A binder at this site had to satisfy two kinds of chemistry at once. The target, a stress-response A/B barrel domain-containing protein from Desulfovibrionaceae, presented helices and strands on which methionine, valine, leucine and alanine lay among lysines, glutamates and an arginine. Covering nonpolar groups is generally favorable, but taking water away from the charges beside them is costly unless they find new partners.

The target sequence was: MLKHIVWWTLKDEAEGATGAENGRKMLEMLRGLEGRIPSLRSIDVSMEFLGSTTEPCQIILLSTHDDAEGLKAYAEHPEHMKCVEFIKKIVASRKAIDFIV

The starting binder was a nanobody: QVQLVESVGGLVQPGDSLRLSCAASGPSFGAYAFAWFRQVPGKEREFVSHIDWLDKTYYADSVEGRFTISRDSAKRTVYLQMNTLAPEDTAAYYCAAILFGSYDYSNPDKYASWGQGTLVTVSS

A model of the two together, with the target as the first chain:
């Protein structure tokens, strides 16, 4: 099983909206992928962070896939690419960790 | 998956400029980071430049200030503008791609897709 963890920071303002507004839209879009992409086994997305968080982060995603091929199929899926096109306009940074358990 | 094809390189004089392009076919161009590497026969591939999926750019010290990586999403093409070329820039140039990017972007082993390479010769 492959776990995919991604966290983002947001532009203060983009697409005629604040970072907070854009983040909520991004959250809803990413959560909406559940059940729509065969290789996406599970997905959790949050904008709620504890004070113990050490990294700059405004949105985090955790997804599970069978393997690297499954992750690639998810990343290239048309529904995911709709999210990517919006995310590119509103995010300031992206970091990711992909690991096998 | 992405398929990559570099433009024809060339033979140029020291001080000249040359622009390489890399056509990227396949879905999901916007989700990819791209890089240029170069290789002299008998040596390991050398990192040249990287552009991540958010258009942040990185350069090897040996080319910074002279080379510029860019991309055009409408044309699905990555470019390497090479200015002030010197004989030491003579190499086969390869474009490469990875989904989103890697913190270890100068390591050729991180890239999943590669072009066939194109020769750039700077006469001495």

Every structure and binding outcome described here came from computation, not from experiment. Residues are numbered sequentially along each chain, without an antibody numbering scheme.

In the starting model, the binder's CDR1 lay against helical surface, with S28 and Y32 hydrogen bonded to target E76 and A31 resting on target M81. From CDR2, W53 spread across target V84, I87, K88 and R94, while L54 met the target's loop residue V91. In CDR3, L99 leaned on target K72, A75 and E76, and F100 on target H80, V84 and R94. Each round made one swap in the incumbent, the best design up to that point, and was judged against it.

Round 1 swapped A to V at position 31, in CDR1, and predicted binding was much stronger. Alanine had touched only target M81, whereas valine reached V84 as well. Its added methyl groups probably covered this nonpolar stretch of helix more fully. Nearby, binder S28 gained a hydrogen bond to target E76 and left M81, and the backbone of binder Q1 lost its bond to E76. The V31 design became the incumbent.

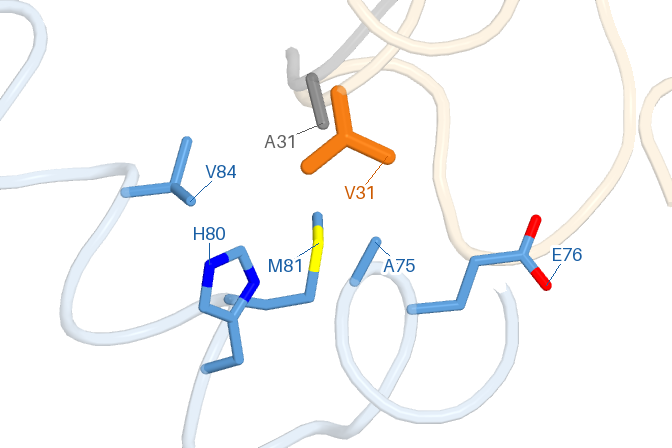
A to V at position 31, with the old side chain in gray, the new one in orange, and target A75, E76, H80, M81 and V84 in blue. Only one of the repeated predictions is pictured each time, with dashes for its possible hydrogen bonds; the discussion ignores those that don't recur across predictions.

In round 2, L to Y at position 54, in CDR2, was computed to be unfavorable. Leucine had rested against target K88, V91 and S93. Tyrosine kept V91, touched R94 and hydrogen bonded to target W8, but gave up K88 and S93, while binder S28 lost a hydrogen bond to target E76. The new polar contact apparently did not repay these losses, and L54 stayed.

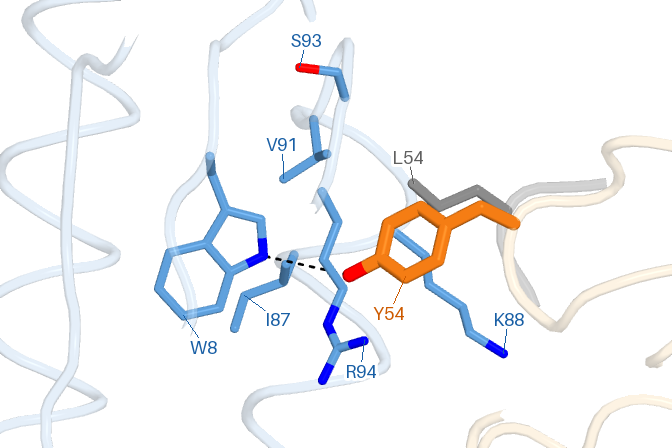
L to Y at position 54, among target W8, K88, V91, S93 and R94.

Predicted affinity rose in round 3, with G to D at position 30 in CDR1. The contacts did not explain the gain, since both residues made the same backbone hydrogen bond to target K88. A carboxylate near that lysine may have offered longer-range attraction, or replacing a flexible glycine may have steadied the loop. D30 was carried forward alongside V31.

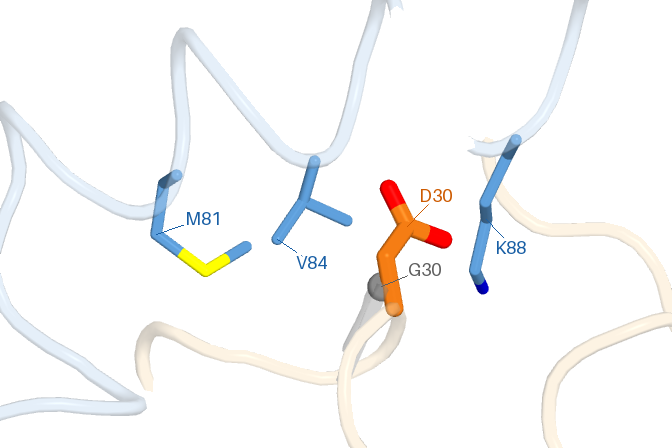
G to D at position 30, with target M81, V84 and K88.

Round 4 tried S to V at position 28, also in CDR1, and the variant underperformed in silico. Valine kept serine's contact with target E76 and added M81. Elsewhere, binder D30 formed a salt bridge with target K88, but the backbones of binder D30 and W53 lost their hydrogen bonds to that lysine, and binder L54 left target S93. The branched side chain may have shifted how the loops sat, and serine was retained.

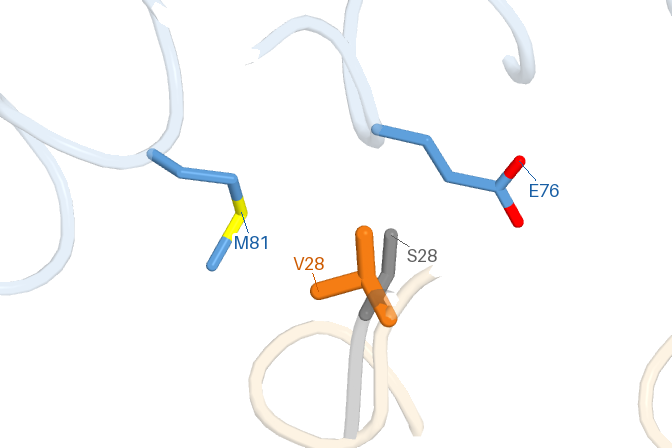
S to V at position 28, beside target E76 and M81.

With F to V at position 100, in CDR3, predicted affinity fell sharply in round 5. The phenyl ring had spanned target H4 and R94 on the strands and A75 and H80 on the helices. Valine reached only R94 and was probably too short to fill the space between these elements. A new salt bridge from binder D30 to target K88 did not compensate, and the incumbent stood.

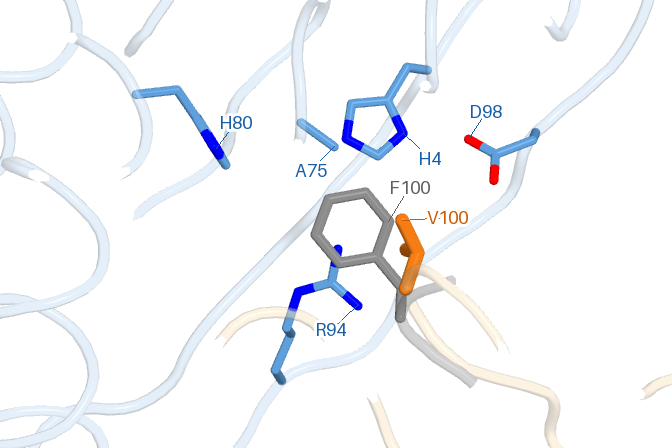
F to V at position 100, with target H4, A75, H80, R94 and D98.

Round 6 made the swap S to H at position 28, and predicted binding was greatly reduced. Histidine stayed against target E76 and added a hydrogen bond to its backbone. In the binder's CDR2, however, W53 parted from target I87 and L54 from target S93. As with valine, a larger residue here gained a local contact while others loosened, which suggested that serine's small size helped the binder settle. S28 remained.

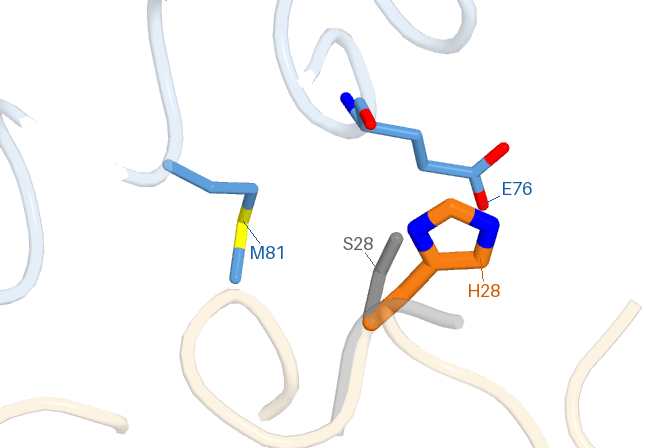
S to H at position 28, beside target E76 and M81.

The swap in round 7, L to W at position 99 in CDR3, was computed to be strongly unfavorable. Leucine had sat on target K72 and A75, and the indole extended this footprint to L71 and E76. Binder S28 lost its contact with target E76, and binder F100 with target H4. Binder D30 traded its backbone bond to target K88 for a salt bridge, and binder W53 picked up target V91. The bulky ring plausibly displaced its neighbors, and it was not kept.

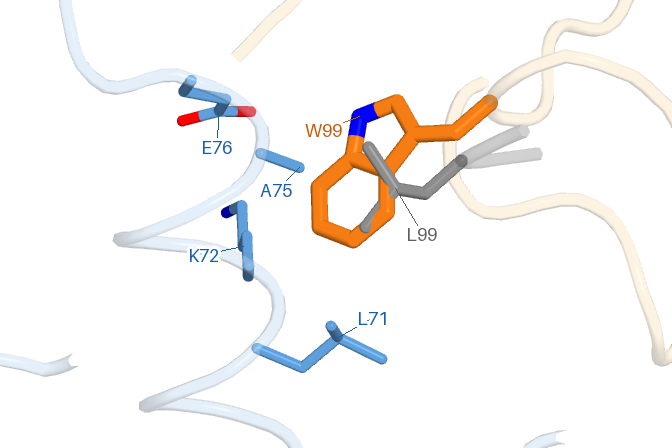
L to W at position 99, against target L71, K72, A75 and E76.

Round 8 swapped W to L at position 53, in CDR2, and predicted binding was improved. Tryptophan had covered target V84, I87, K88 and R94, with a backbone hydrogen bond to K88, whereas leucine touched only R94. The surroundings of target K88 changed too: binder D30 exchanged its backbone bond for a salt bridge, binder L54 lost contact, and the positive charge of binder framework residue R71 was no longer close. Better charge pairing around the lysine may have outweighed both the lost packing and the new proximity of D30 to the like-charged target E85. L53 joined D30 and V31 in the incumbent.

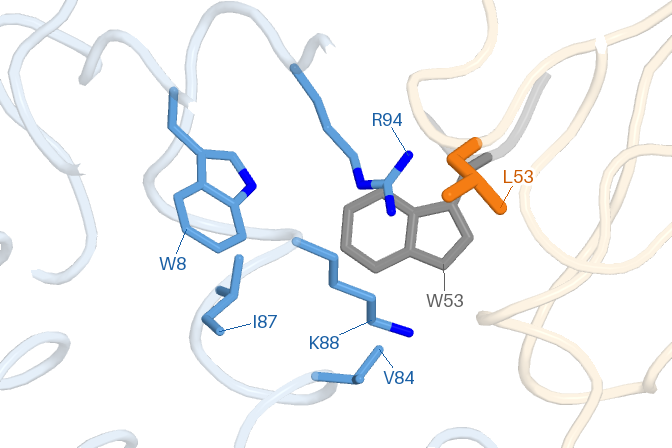
W to L at position 53, among target W8, V84, I87, K88 and R94.

In round 9, P to A at position 27, in CDR1, left predicted binding essentially unchanged. Proline and alanine each only grazed target M81, so the proline ring seemed to contribute little to recognition. The incumbent kept P27.

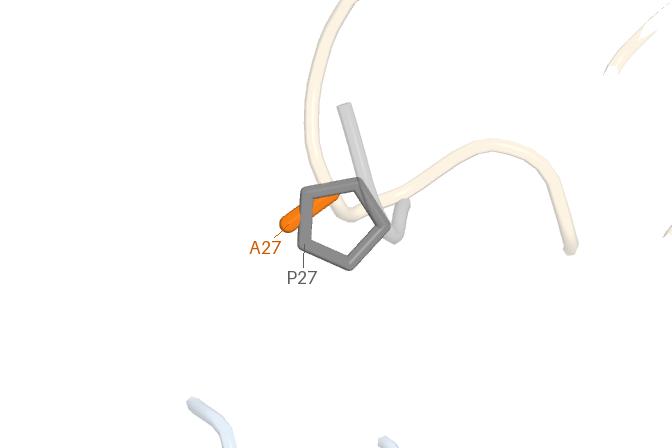
P to A at position 27, with no target residue near enough to be drawn.

P to L at position 27, in round 10, performed about as well as the incumbent in silico. Leucine brushed target E76 instead of M81. Binder S28 gained a backbone hydrogen bond to target E76 and a contact with M81, while binder Y32 lost its hydrogen bond to E76. These shifts may have offset one another, and the swap was not adopted.

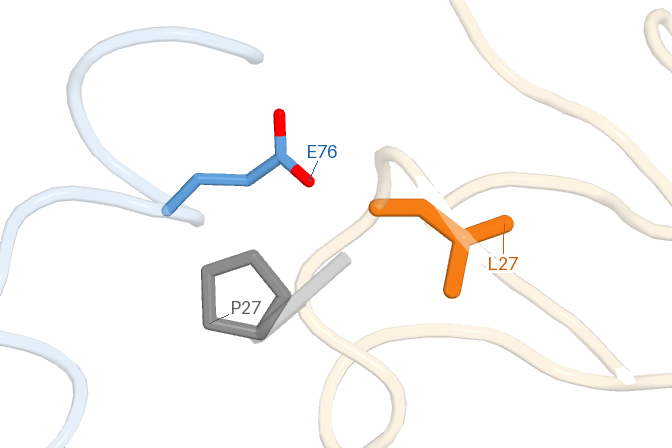
P to L at position 27, near target E76, with the old binder laid onto the new pose.

Round 11 introduced L to Y at position 53, and predicted binding was weaker. Tyrosine kept target R94 and restored packing and a backbone hydrogen bond to target K88. Much of the arrangement seen with tryptophan returned, including the contacts from binder L54 and the D30 backbone to that lysine, and the approach of binder R71. With either aromatic residue, repulsion between R71 and the lysine may have counted against the design. L53 held its place.

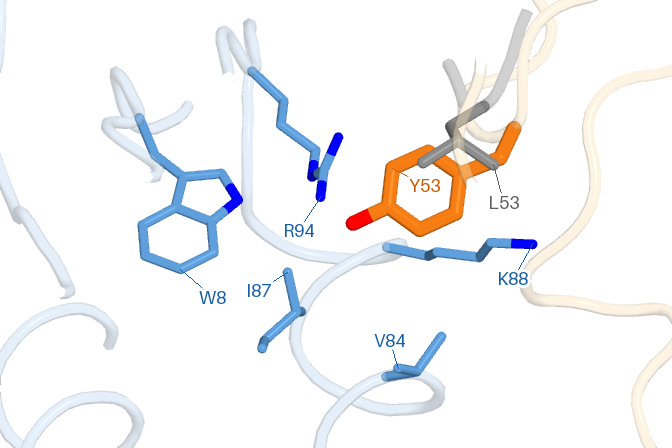
L to Y at position 53, among target W8, V84, I87, K88 and R94.

For L to D at position 53, in round 12, predicted affinity fell. Aspartate replaced leucine's packing on target R94 with a salt bridge to it. An ion pair has to pay for the water stripped from both partners, and this arginine was apparently better served by a nonpolar neighbor of moderate size. The incumbent was unaltered.

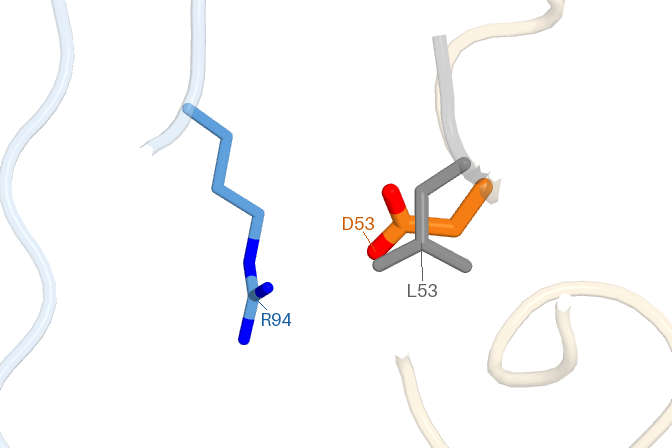
L to D at position 53, next to target R94.

Round 13 tested L to W at position 54, which underperformed in silico by a wide margin. Leucine by then lay against target V91, S93 and R94, and tryptophan lost S93. Binder L53 and F100 both came away from target R94, with L53 moving onto target K88 and binder R71 again nearing that lysine. Together with the tyrosine result, this suggested that large rings fitted poorly where the target's loop met its strand. L54 was retained.

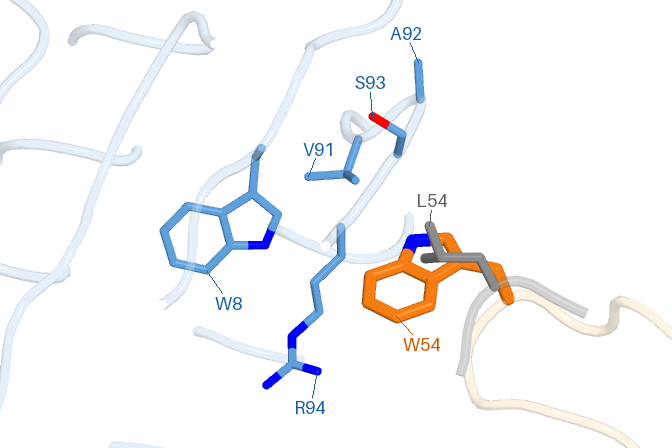
L to W at position 54, with target W8, V91, A92, S93 and R94.

In round 14, D to E at position 109, in CDR3, was computed to be roughly neutral. Neither acid made a lasting contact with the target, so an extra methylene with the same charge presumably had little to act on. D109 stayed.

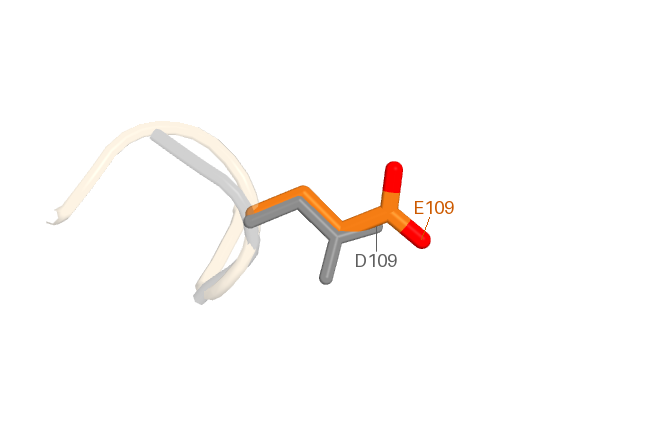
D to E at position 109, with no target residue within drawing range.

Round 15 swapped V to H at position 31, and predicted binding was far weaker. Valine had nestled against target M81 and V84, but the histidine variant could not be placed reliably on the target, leaving no new contacts to interpret. A larger, more polar ring may have been a poor match for that small hydrophobic patch. The incumbent kept V31.

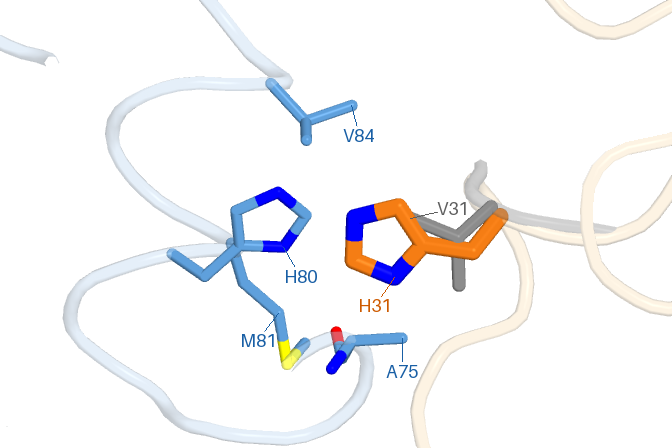
V to H at position 31, with target A75, H80, M81 and V84.

L to M at position 99 reduced predicted binding in round 16. Methionine preserved the contacts with target K72 and A75 and reached L71, but the neighboring binder F100 lost target R94. That loss, or the cost of ordering a more flexible side chain, may have exceeded the value of the longer reach. The swap was dropped.

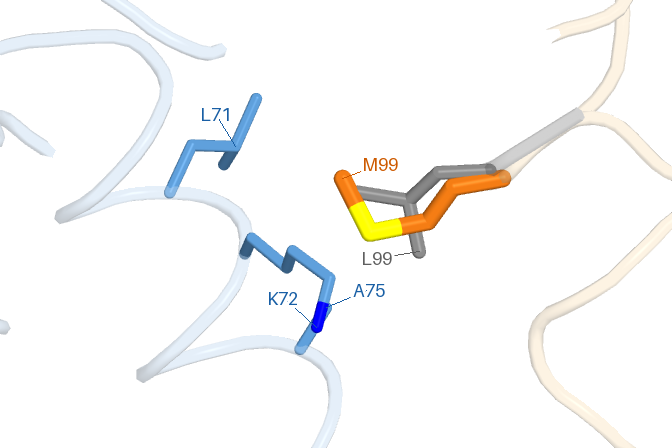
L to M at position 99, against target L71, K72 and A75.

After F to Y at position 100, in round 17, predicted affinity was about the same. Both rings lay against target H4, L71, A75 and R94. The aromatic core seemed to do the work, with the hydroxyl tolerated but adding no evident benefit. F100 remained in the incumbent.

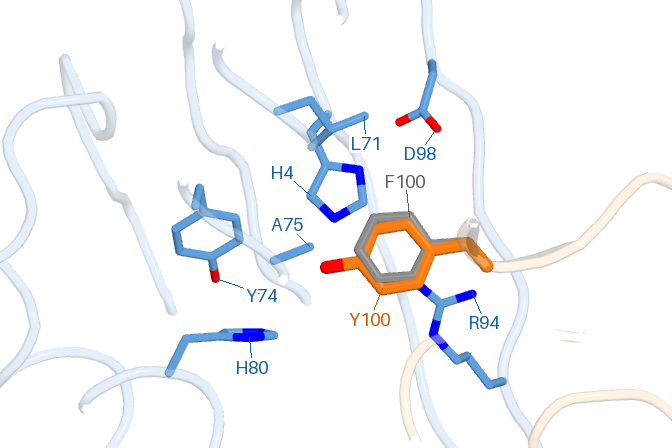
F to Y at position 100, among target H4, L71, Y74, A75, H80 and R94.

Round 18 tried L to Y at position 99, which was computed to be unfavorable. Tyrosine added target L71 to leucine's K72 and A75, and binder F100 gained target Y74 and H80 and a backbone hydrogen bond to R94. These gains did not account for the outcome. Still, tryptophan, methionine and tyrosine had all reached target L71 and all underperformed, suggesting that the shorter leucine better suited this helix face. L99 was kept.

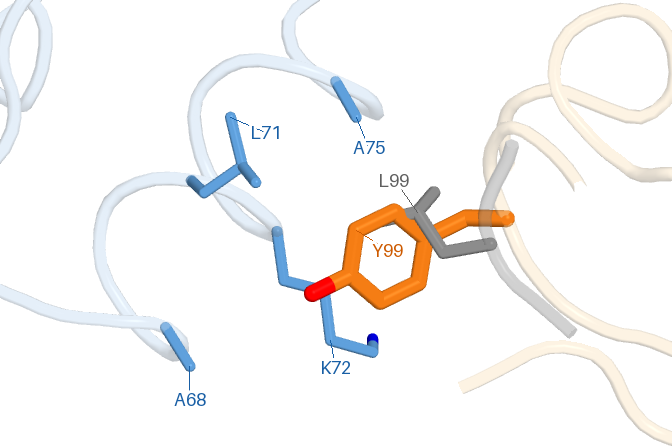
L to Y at position 99, against target A68, L71, K72 and A75.

In round 19, F to M at position 100 gave weaker predicted binding. Methionine held on to target H4 and L71 but lost A75 and R94. A flexible chain, although hydrophobic, probably could not span helix and strand as a flat ring did, and the incumbent stood.

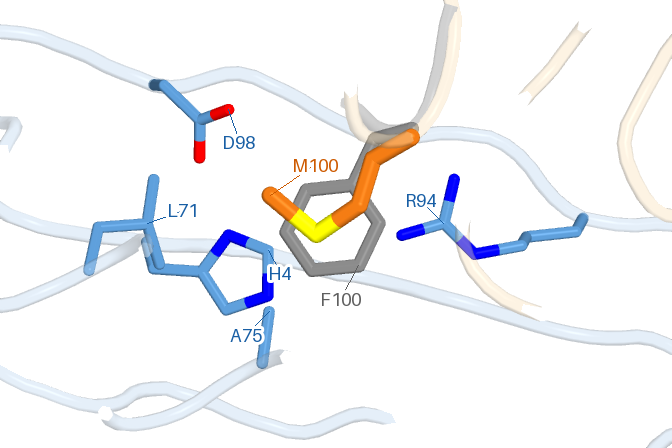
F to M at position 100, with target H4, L71, A75, R94 and D98.

The best design overall was the one formed in round 8, combining G to D at position 30, A to V at position 31 and W to L at position 53. Its predicted binding was much stronger than that of the starting nanobody, and its interface was modelled with confidence.

Its sequence was: QVQLVESVGGLVQPGDSLRLSCAASGPSFDVYAFAWFRQVPGKEREFVSHIDLLDKTYYADSVEGRFTISRDSAKRTVYLQMNTLAPEDTAAYYCAAILFGSYDYSNPDKYASWGQGTLVTVSS

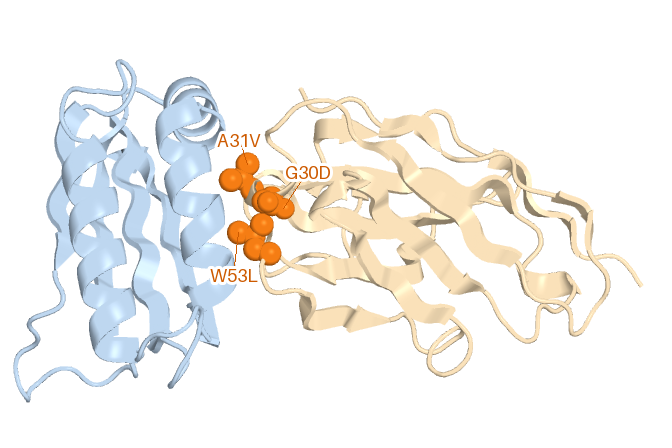
The whole final complex, with the target in pale blue, the binder in pale orange, and the side chains that differ from the start as orange spheres.

The predictions favored a binder that met this target with closely sized nonpolar side chains and a few polar partners. In CDR1, that meant valine at position 31 over target M81 and V84, and aspartate at position 30, which ended in a salt bridge with target K88. Target E76 was met by a small serine at position 28 and by a hydrogen bond from binder Y32, which was never varied. In CDR2, leucines were preferred at position 53, on target R94, and at position 54, on target V91, S93 and R94. In CDR3, the models favored leucine at position 99, on target K72 and A75, and an aromatic ring, either phenylalanine or tyrosine, at position 100 to span target H4, L71, A75 and R94.

The predictions disfavored aromatic bulk at binder positions 53, 54 and 99, methionine at 99 or 100, valine at 28 or 100, histidine at 28 or 31, and aspartate at 53. The swaps at peripheral positions 27 and 109 made little difference. An added hydrogen bond, salt bridge or packing contact was no assurance of stronger predicted binding, and each was best weighed against what changed across the rest of the interface.